Designing a minibinder for Immunity protein 35

The target was Immunity protein 35 from Micromonospora, or possibly one domain of it. Its site combined a nonpolar patch, formed by a helix and the following loop, with stretches of backbone available for hydrogen bonding.

Target sequence: MPVITEREARRAAEAVLQDMSSVPGMPSLAIMNVEERQACWIVYYQSARYIETGSFLDSLVGNGPILVDRQTGRRHQTGTAQPIDYYVAGRHTCALCTAAQP

Starting minibinder, 93 residues: MKNIEEVLKRIFKIVFGDEEEAEDYLKRLKDQLAGKGKYNLPNGEDEDLSESQKKAFKALKKFKESELAKRADKGEEISDEEVKDFLEAVFAN

The two are predicted to dock like this:
């Protein structure tokens, strides 16, 4: 039985987005869309300004969505070389996890 | 967006040298901007990607910063020569 609700997944993803926004040069980020899968929530995000303006000039490109595990609440970000559902299946490639290593 | 989209299609056709790959890359970009889609947009900082995919992402990032993108966003015409000159500058090394 899944234990992480959409609301909880949004909160977890918002924490990730807040941390990402603290990186110099990164704009303010906001959740754009949330999709449900059996194993996880898929959280698409964008710059807050793009969500407000719709201007291509304000958009982020090349950002993979954040995955929130429905059992544990653990957060991951997809890589870009494979379909999103590959990363949903719990494959070990994670651009966010890789980038976060000291 | 339609004008941006047409310029991007031209850029990607040159970078990939193939219309199908260019249209696929553009579709992935459009899906990503809409917060959906089955596939990610390959970027230059991830797993082993083709050289064309890496070049396409570099060109995309530079285009977003360019005066060409600002002009296209306003609805101005962008010539084939301007696109070619832009790409020559991006890949000058």
């Amino acid at each position: 039985m899944p234990v992480i609700t959409e609301r909880e997944a949004r909160r977890a993803a918002e924490a990730v987005l807040q941390d990402m926004s603290s990186v110099p040069g990164m704009p303010s980020l906001a959740i754009m869309n949330v999709e449900e899968r059996q194993a996880c929530w898929i959280v698409y995000y964008q710059s807050a300004r793009y969500i407000e303006t719709g201007s291509f000039l304000d958009s982020l490109v090349g950002n993979g969505p954040i995955l929130v595990d429905r059992q544990t609440g653990r957060r991951h970000q997809t890589g870009t070389a494979q379909p999103i559902d590959y990363y949903v299946a719990g494959r070990h490639t994670c651009a966010l996890c890789t980038a976060a290593q000291p | 967006m339609k004008n941006i989209e047409e310029v991007l299609k031209r850029i990607f056709k040159i970078v990939f040298g193939d219309e199908e790959e260019a249209e696929d890359y553009l579709k992935r970009l459009k899906d990503q901007l809409a917060g959906k889609g089955k596939y990610n947009l390959p970027n230059g900082e991830d797993e082993d990607l083709s050289e064309s995919q890496k070049k396409a992402f570099k060109a995309l990032k530079k285009f977003k910063e360019s005066e060409l993108a600002k002009r296209a966003d306003k609805g101005e015409e962008i010539s084939d020569e301007e696109v070619k000159d832009f790409l020559e500058a991006v890949f000058a090394n």

At the start, the binder's first three helices gathered around the target's Phe56 and Val61, while a long binder loop ran along the target from Thr78 to Ile84. Nothing was measured in a lab: all structures and binding outcomes here were computed. Each variant was built on, and compared with, the best design so far, called the baseline.

1. The swap N43S was predicted to strengthen binding, and this variant became the baseline. In the binder's long loop, Asn43 had rested against target Thr80 and hydrogen-bonded to the backbone of target Gly62. Serine kept only a bond from its own backbone to Thr80, but binder Asn40 and Gly44 gained bonds to target Gln82 and Thr80, respectively. The smaller side chain may have let the loop settle better.

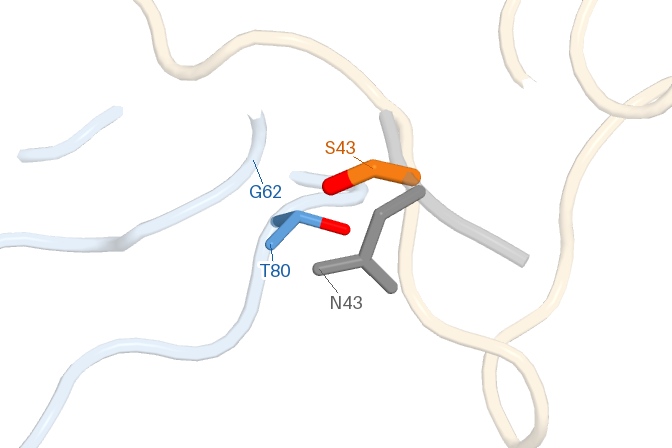
N43S beside target Gly62 and Thr80, with the old side chain gray, the new one orange and target residues blue. Throughout, dashed lines are the polar contacts of just the one model drawn; the text counts only contacts that most of the models share.

2. K36R with K64R ranked lower. Binder position 36, in the loop, only grazed target Glu35 and Tyr44 either way. On helix 3, Arg64 kept lysine's hydrogen bonds to the backbone of target Leu57 and Ser59, but lost the bond to Phe56 and the packing against Val61. Arginine preserved the charge, though its broad tip may have fitted less well.

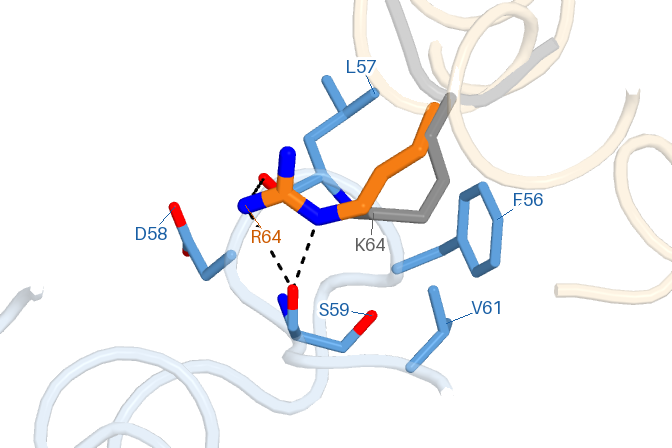
K64R with the target's Phe56, Leu57, Ser59 and Val61.

3. Together, L33K and D73E were predicted to weaken binding. On binder helix 2, Leu33 had lain against target Tyr50 and Phe56; lysine left Phe56 and hydrogen-bonded to Ser59. On helix 4, Glu73 kept aspartate's contacts with target Ser55 and Leu57 and also reached the Phe56 backbone. A lysine charge beside the nonpolar patch was a plausible cost.

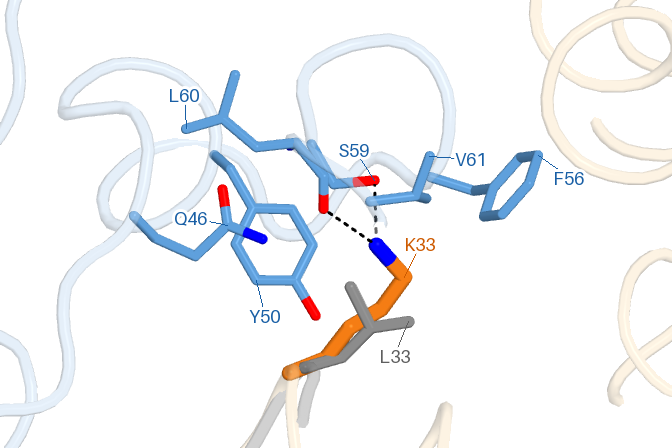
L33K among target residues including Tyr50, Phe56 and Ser59.

4. L33F alone ranked far lower. The ring retained leucine's contacts with target Tyr50 and Phe56 and added Ser59 and Val61. However, its helix 2 neighbours Leu29 and Gln32 lost their packing against target Val61 and Gly62. Touching more of the target did not help, perhaps because the extra bulk disturbed the seating of the helix.

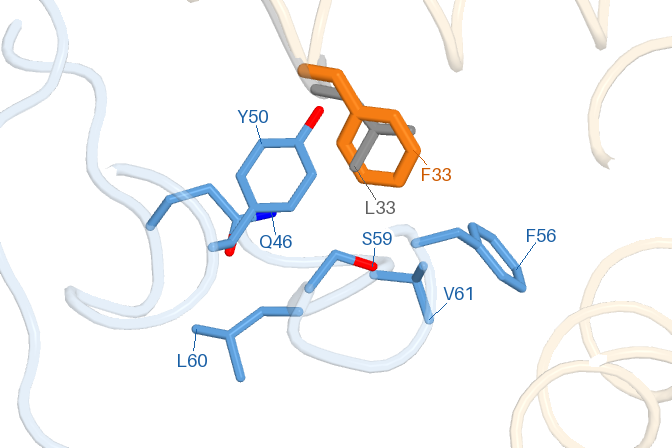
L33F near target Tyr50, Phe56, Ser59 and Val61.

5. Predicted binding fell sharply with N40Y. Binder Asn40 had tied the loop to the backbone of target Gly79 and Gln82. Tyrosine gave up those hydrogen bonds, stayed against Thr80 and spread across target Tyr44 and Asn63 through Pro65. Binder Gln32 also lost its hold on target Gly62, suggesting that the ring crowded this area.

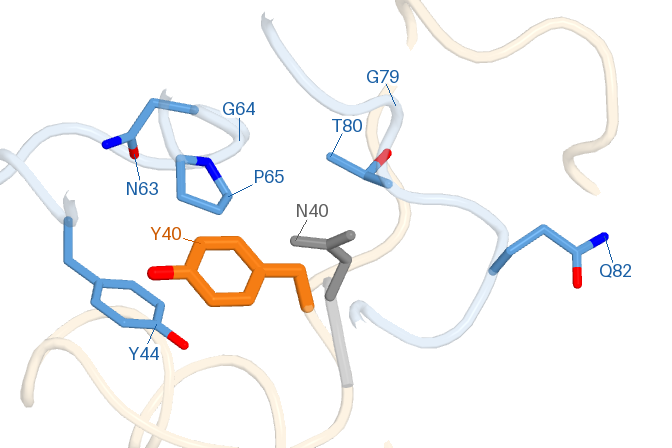
N40Y with target Tyr44, Asn63, Pro65, Gly79, Thr80 and Gln82.

6. A variant combining I4P, P42T and S43I ranked far below the baseline, and the binder shifted on the target. Pro4 still met target Phe56, but neither Thr42 nor Ile43 in the binder loop held a lasting contact, where the old residues had reached target Thr80. Proline in helix 1 or the two branched loop residues could have strained the backbone.

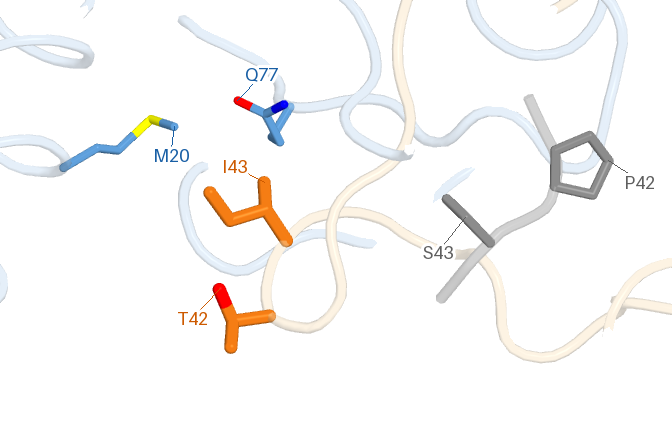
S43I and P42T near target Met20 and Gln77, with the old binder overlaid on the new pose.

7. L60Y plus D73N was predicted to weaken binding greatly. Tyr60 on binder helix 3 touched target Phe56 and Val61 as leucine had, but brought bulk and a hydroxyl to a nonpolar spot. Binder Asn73 stayed against target Leu57 while losing aspartate's hydrogen bond to Ser55. Either change could have been costly.

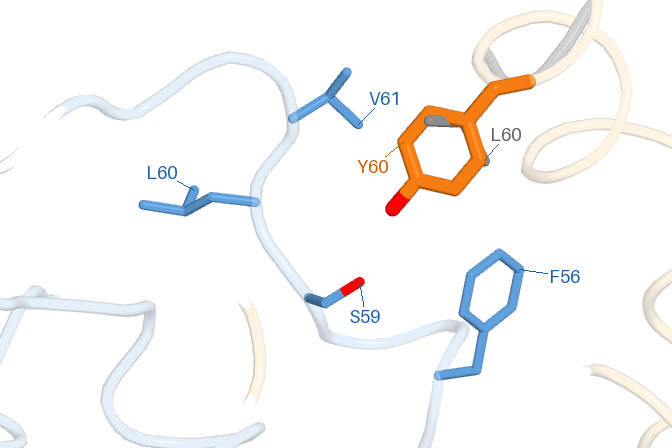
L60Y on the binder beside target Phe56, Ser59, Leu60 and Val61.

8. With I4H, A34I and K38H, the design ranked much lower. The binder's position 4 still met target Phe56, position 34 still brushed target Met32, and position 38 kept its backbone pairing with target Ile84. Some hydrogen bonds elsewhere in the loop were exchanged, but the contacts did not explain so large a drop.

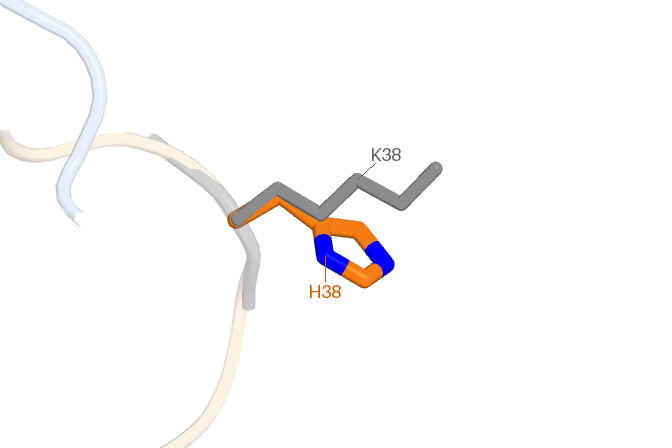
K38H in the binder, with no target residue near enough to be drawn.

9. Pairing G35S with F57Y weakened predicted binding considerably. The backbone of binder Gly35 had hydrogen-bonded to target Asn33, whereas serine lay against target Met32 and Tyr44. On binder helix 3, Tyr57 kept phenylalanine's contact with target Val61 but not Gly62. The loop may have needed glycine's flexibility, and the added hydroxyl at 57 may have been hard to accommodate.

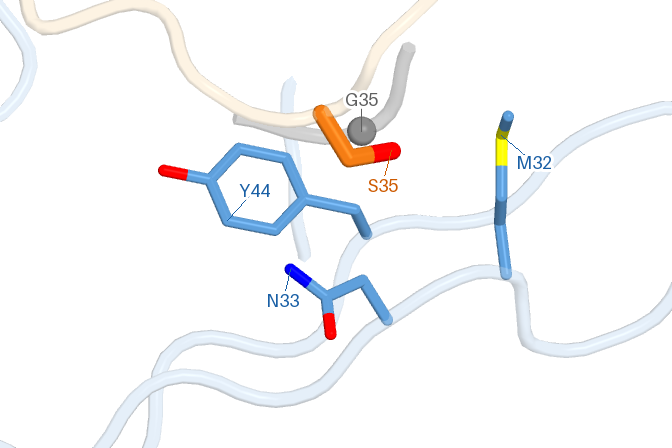
G35S alongside target Met32, Asn33 and Tyr44.

10. E47Q and F57G together ranked far lower. In the binder loop, Glu47 had packed along target Gly79 to Ala81 and hydrogen-bonded to Thr80 and Ala81; neutral glutamine made no persistent contact. Glycine at binder position 57 removed the ring covering target Val61 and Gly62. Two regions lost contact at once, so their costs could not be separated.

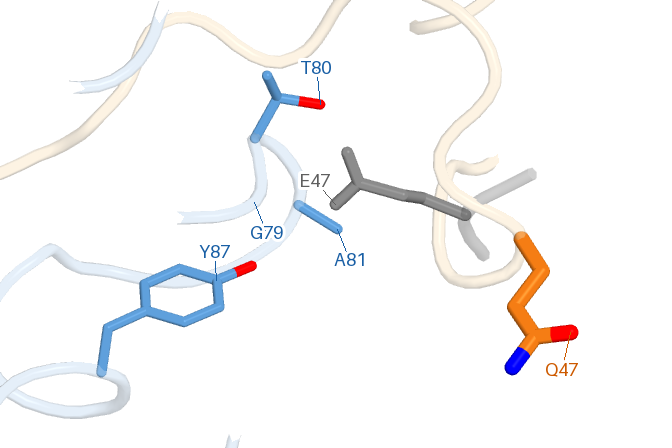
E47Q with target Gly79, Thr80, Ala81 and Tyr87.

11. The single swap L41G was predicted to weaken binding. Binder Leu41 had only skimmed target Gly62 and Thr80, and glycine kept just the faint touch on Thr80. Nearby, binder Gly37 and Asn40 lost hydrogen bonds to target Tyr44 and Gln82. The leucine probably helped shape the loop despite making little direct contact.

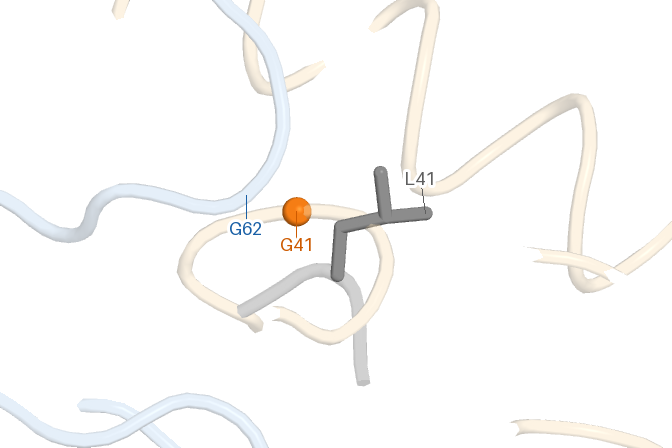
L41G next to target Gly62.

12. L41I with D73E ranked higher, and both swaps entered the baseline. Binder Ile41 touched the target as lightly as leucine had. Binder Glu73, one carbon longer than aspartate, kept the hydrogen bond to target Ser55 and the contact with Leu57, while adding packing on Ser55 and a bond to the Phe56 backbone. That reach may have helped, although it was not tested alone. The result also pointed to L33K as the likelier problem in variant 3.

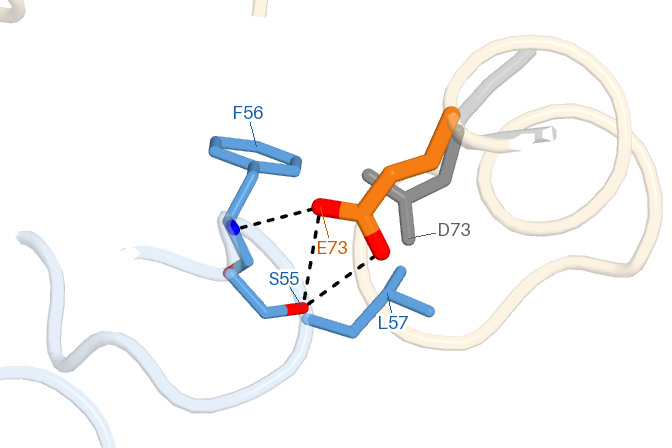
D73E beside target Ser55, Phe56 and Leu57.

13. Combining L33G, Y39F and F57Y brought a large loss of predicted binding, with the binder in a different pose. Gly33 left target Tyr50 and Phe56, Phe39 lost tyrosine's contact with target Pro83, and Tyr57 again missed target Gly62. Glycine could also have loosened helix 2, but the new placement made individual effects hard to read.

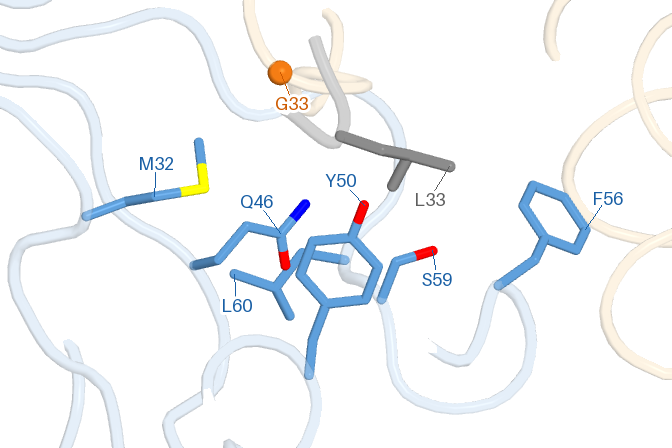
L33G with target Met32, Tyr50, Phe56 and neighbouring residues.

14. N40L and E65K ranked below the baseline. Binder Leu40 traded asparagine's hydrogen bonds to the target backbone for nonpolar contact with Pro65 and Ile84, while position 65 on helix 3 had no stable contact before or after. Elsewhere, binder Gln32 and Gly37 lost bonds to target Gly62 and Tyr44. The loop change or the charge reversal at 65 might have been responsible.

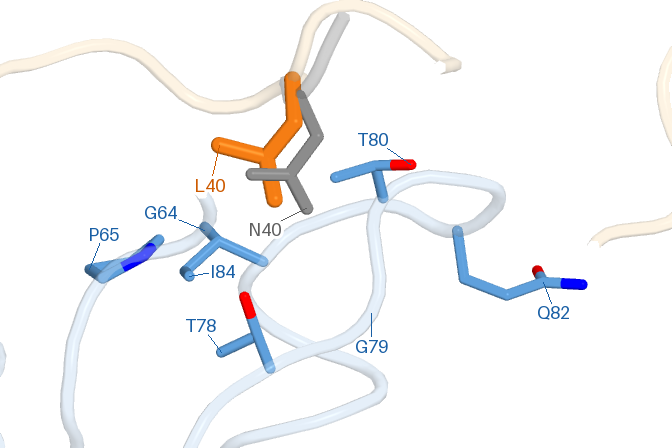
N40L among target Pro65, Gly79, Thr80, Gln82 and Ile84.

15. D31N, K38N and N40L were together predicted to strengthen binding, and all three were carried forward. Asn31 on binder helix 2, like the aspartate before it, had no regular target partner. Binder Asn38 kept the backbone pairing with target Ile84, adding hydrogen bonds to the backbone of Ile84 and Asp85 and packing against Pro83 and Asp85. Binder Leu40 again gave up asparagine's bonds, lying against target Thr80 and Ile84. Since variant 14 also carried N40L, the accompanying swaps made the difference, plausibly through the short amide at 38 reaching the target's backbone.

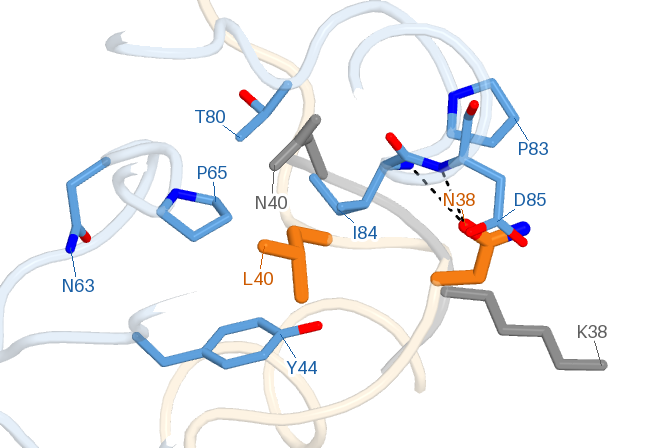
N40L and K38N with target Thr80, Pro83, Ile84 and Asp85.

16. The variant carrying L33K, N38I and P42Y ranked far lower and docked differently. Binder Ile38, which lacked an amide, kept none of asparagine's contacts. Lys33 stayed by target Tyr50 and reached Gln46 and Asn63, while Tyr42 left proline's place near target Thr80 for Met20, Gln77, Ala95 and Leu96. These new contacts apparently did not make up for disturbing the earlier fit.

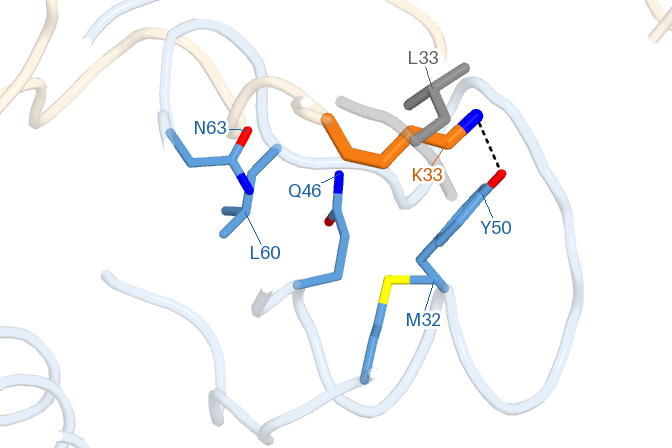
L33K near target Gln46, Tyr50 and Asn63, with the old binder superimposed on the new pose.

The best design was variant 15, which ranked far above the start and carried D31N, K38N, N40L, L41I, N43S and D73E.

Final sequence: MKNIEEVLKRIFKIVFGDEEEAEDYLKRLKNQLAGKGNYLIPSGEDEDLSESQKKAFKALKKFKESELAKRAEKGEEISDEEVKDFLEAVFAN

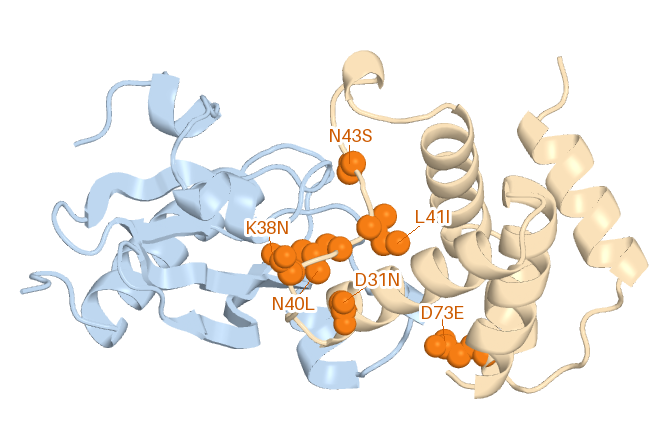
The final complex, with the target pale blue, the binder pale orange and side chains that differ from the start as orange spheres.

The predictions favored a binder that kept its nonpolar contacts close to the original. Binder Met1, Ile4, Leu8, Leu60 and Phe63 surrounded target Phe56, binder Phe57 covered target Val61 and Gly62, and binder Leu33 met target Tyr50. Around that patch, long polar side chains on the binder (Gln32, Lys64 and Glu73) hydrogen-bonded to the target's backbone.

In the binder loop facing target Thr80 to Asp85, the favored pattern was a short amide at 38, aliphatic side chains at 40 and 41, and a small serine at 43, with Gly35, Gly37 and Tyr39 retained. Only the serine's benefit was shown in isolation. The clearest things to avoid were aromatic rings at binder positions 33 and 40 and glycine at 41. Variants with lysine or glycine at 33, tyrosine at 60, or a replacement for Phe57 also ranked lower, though always alongside other swaps.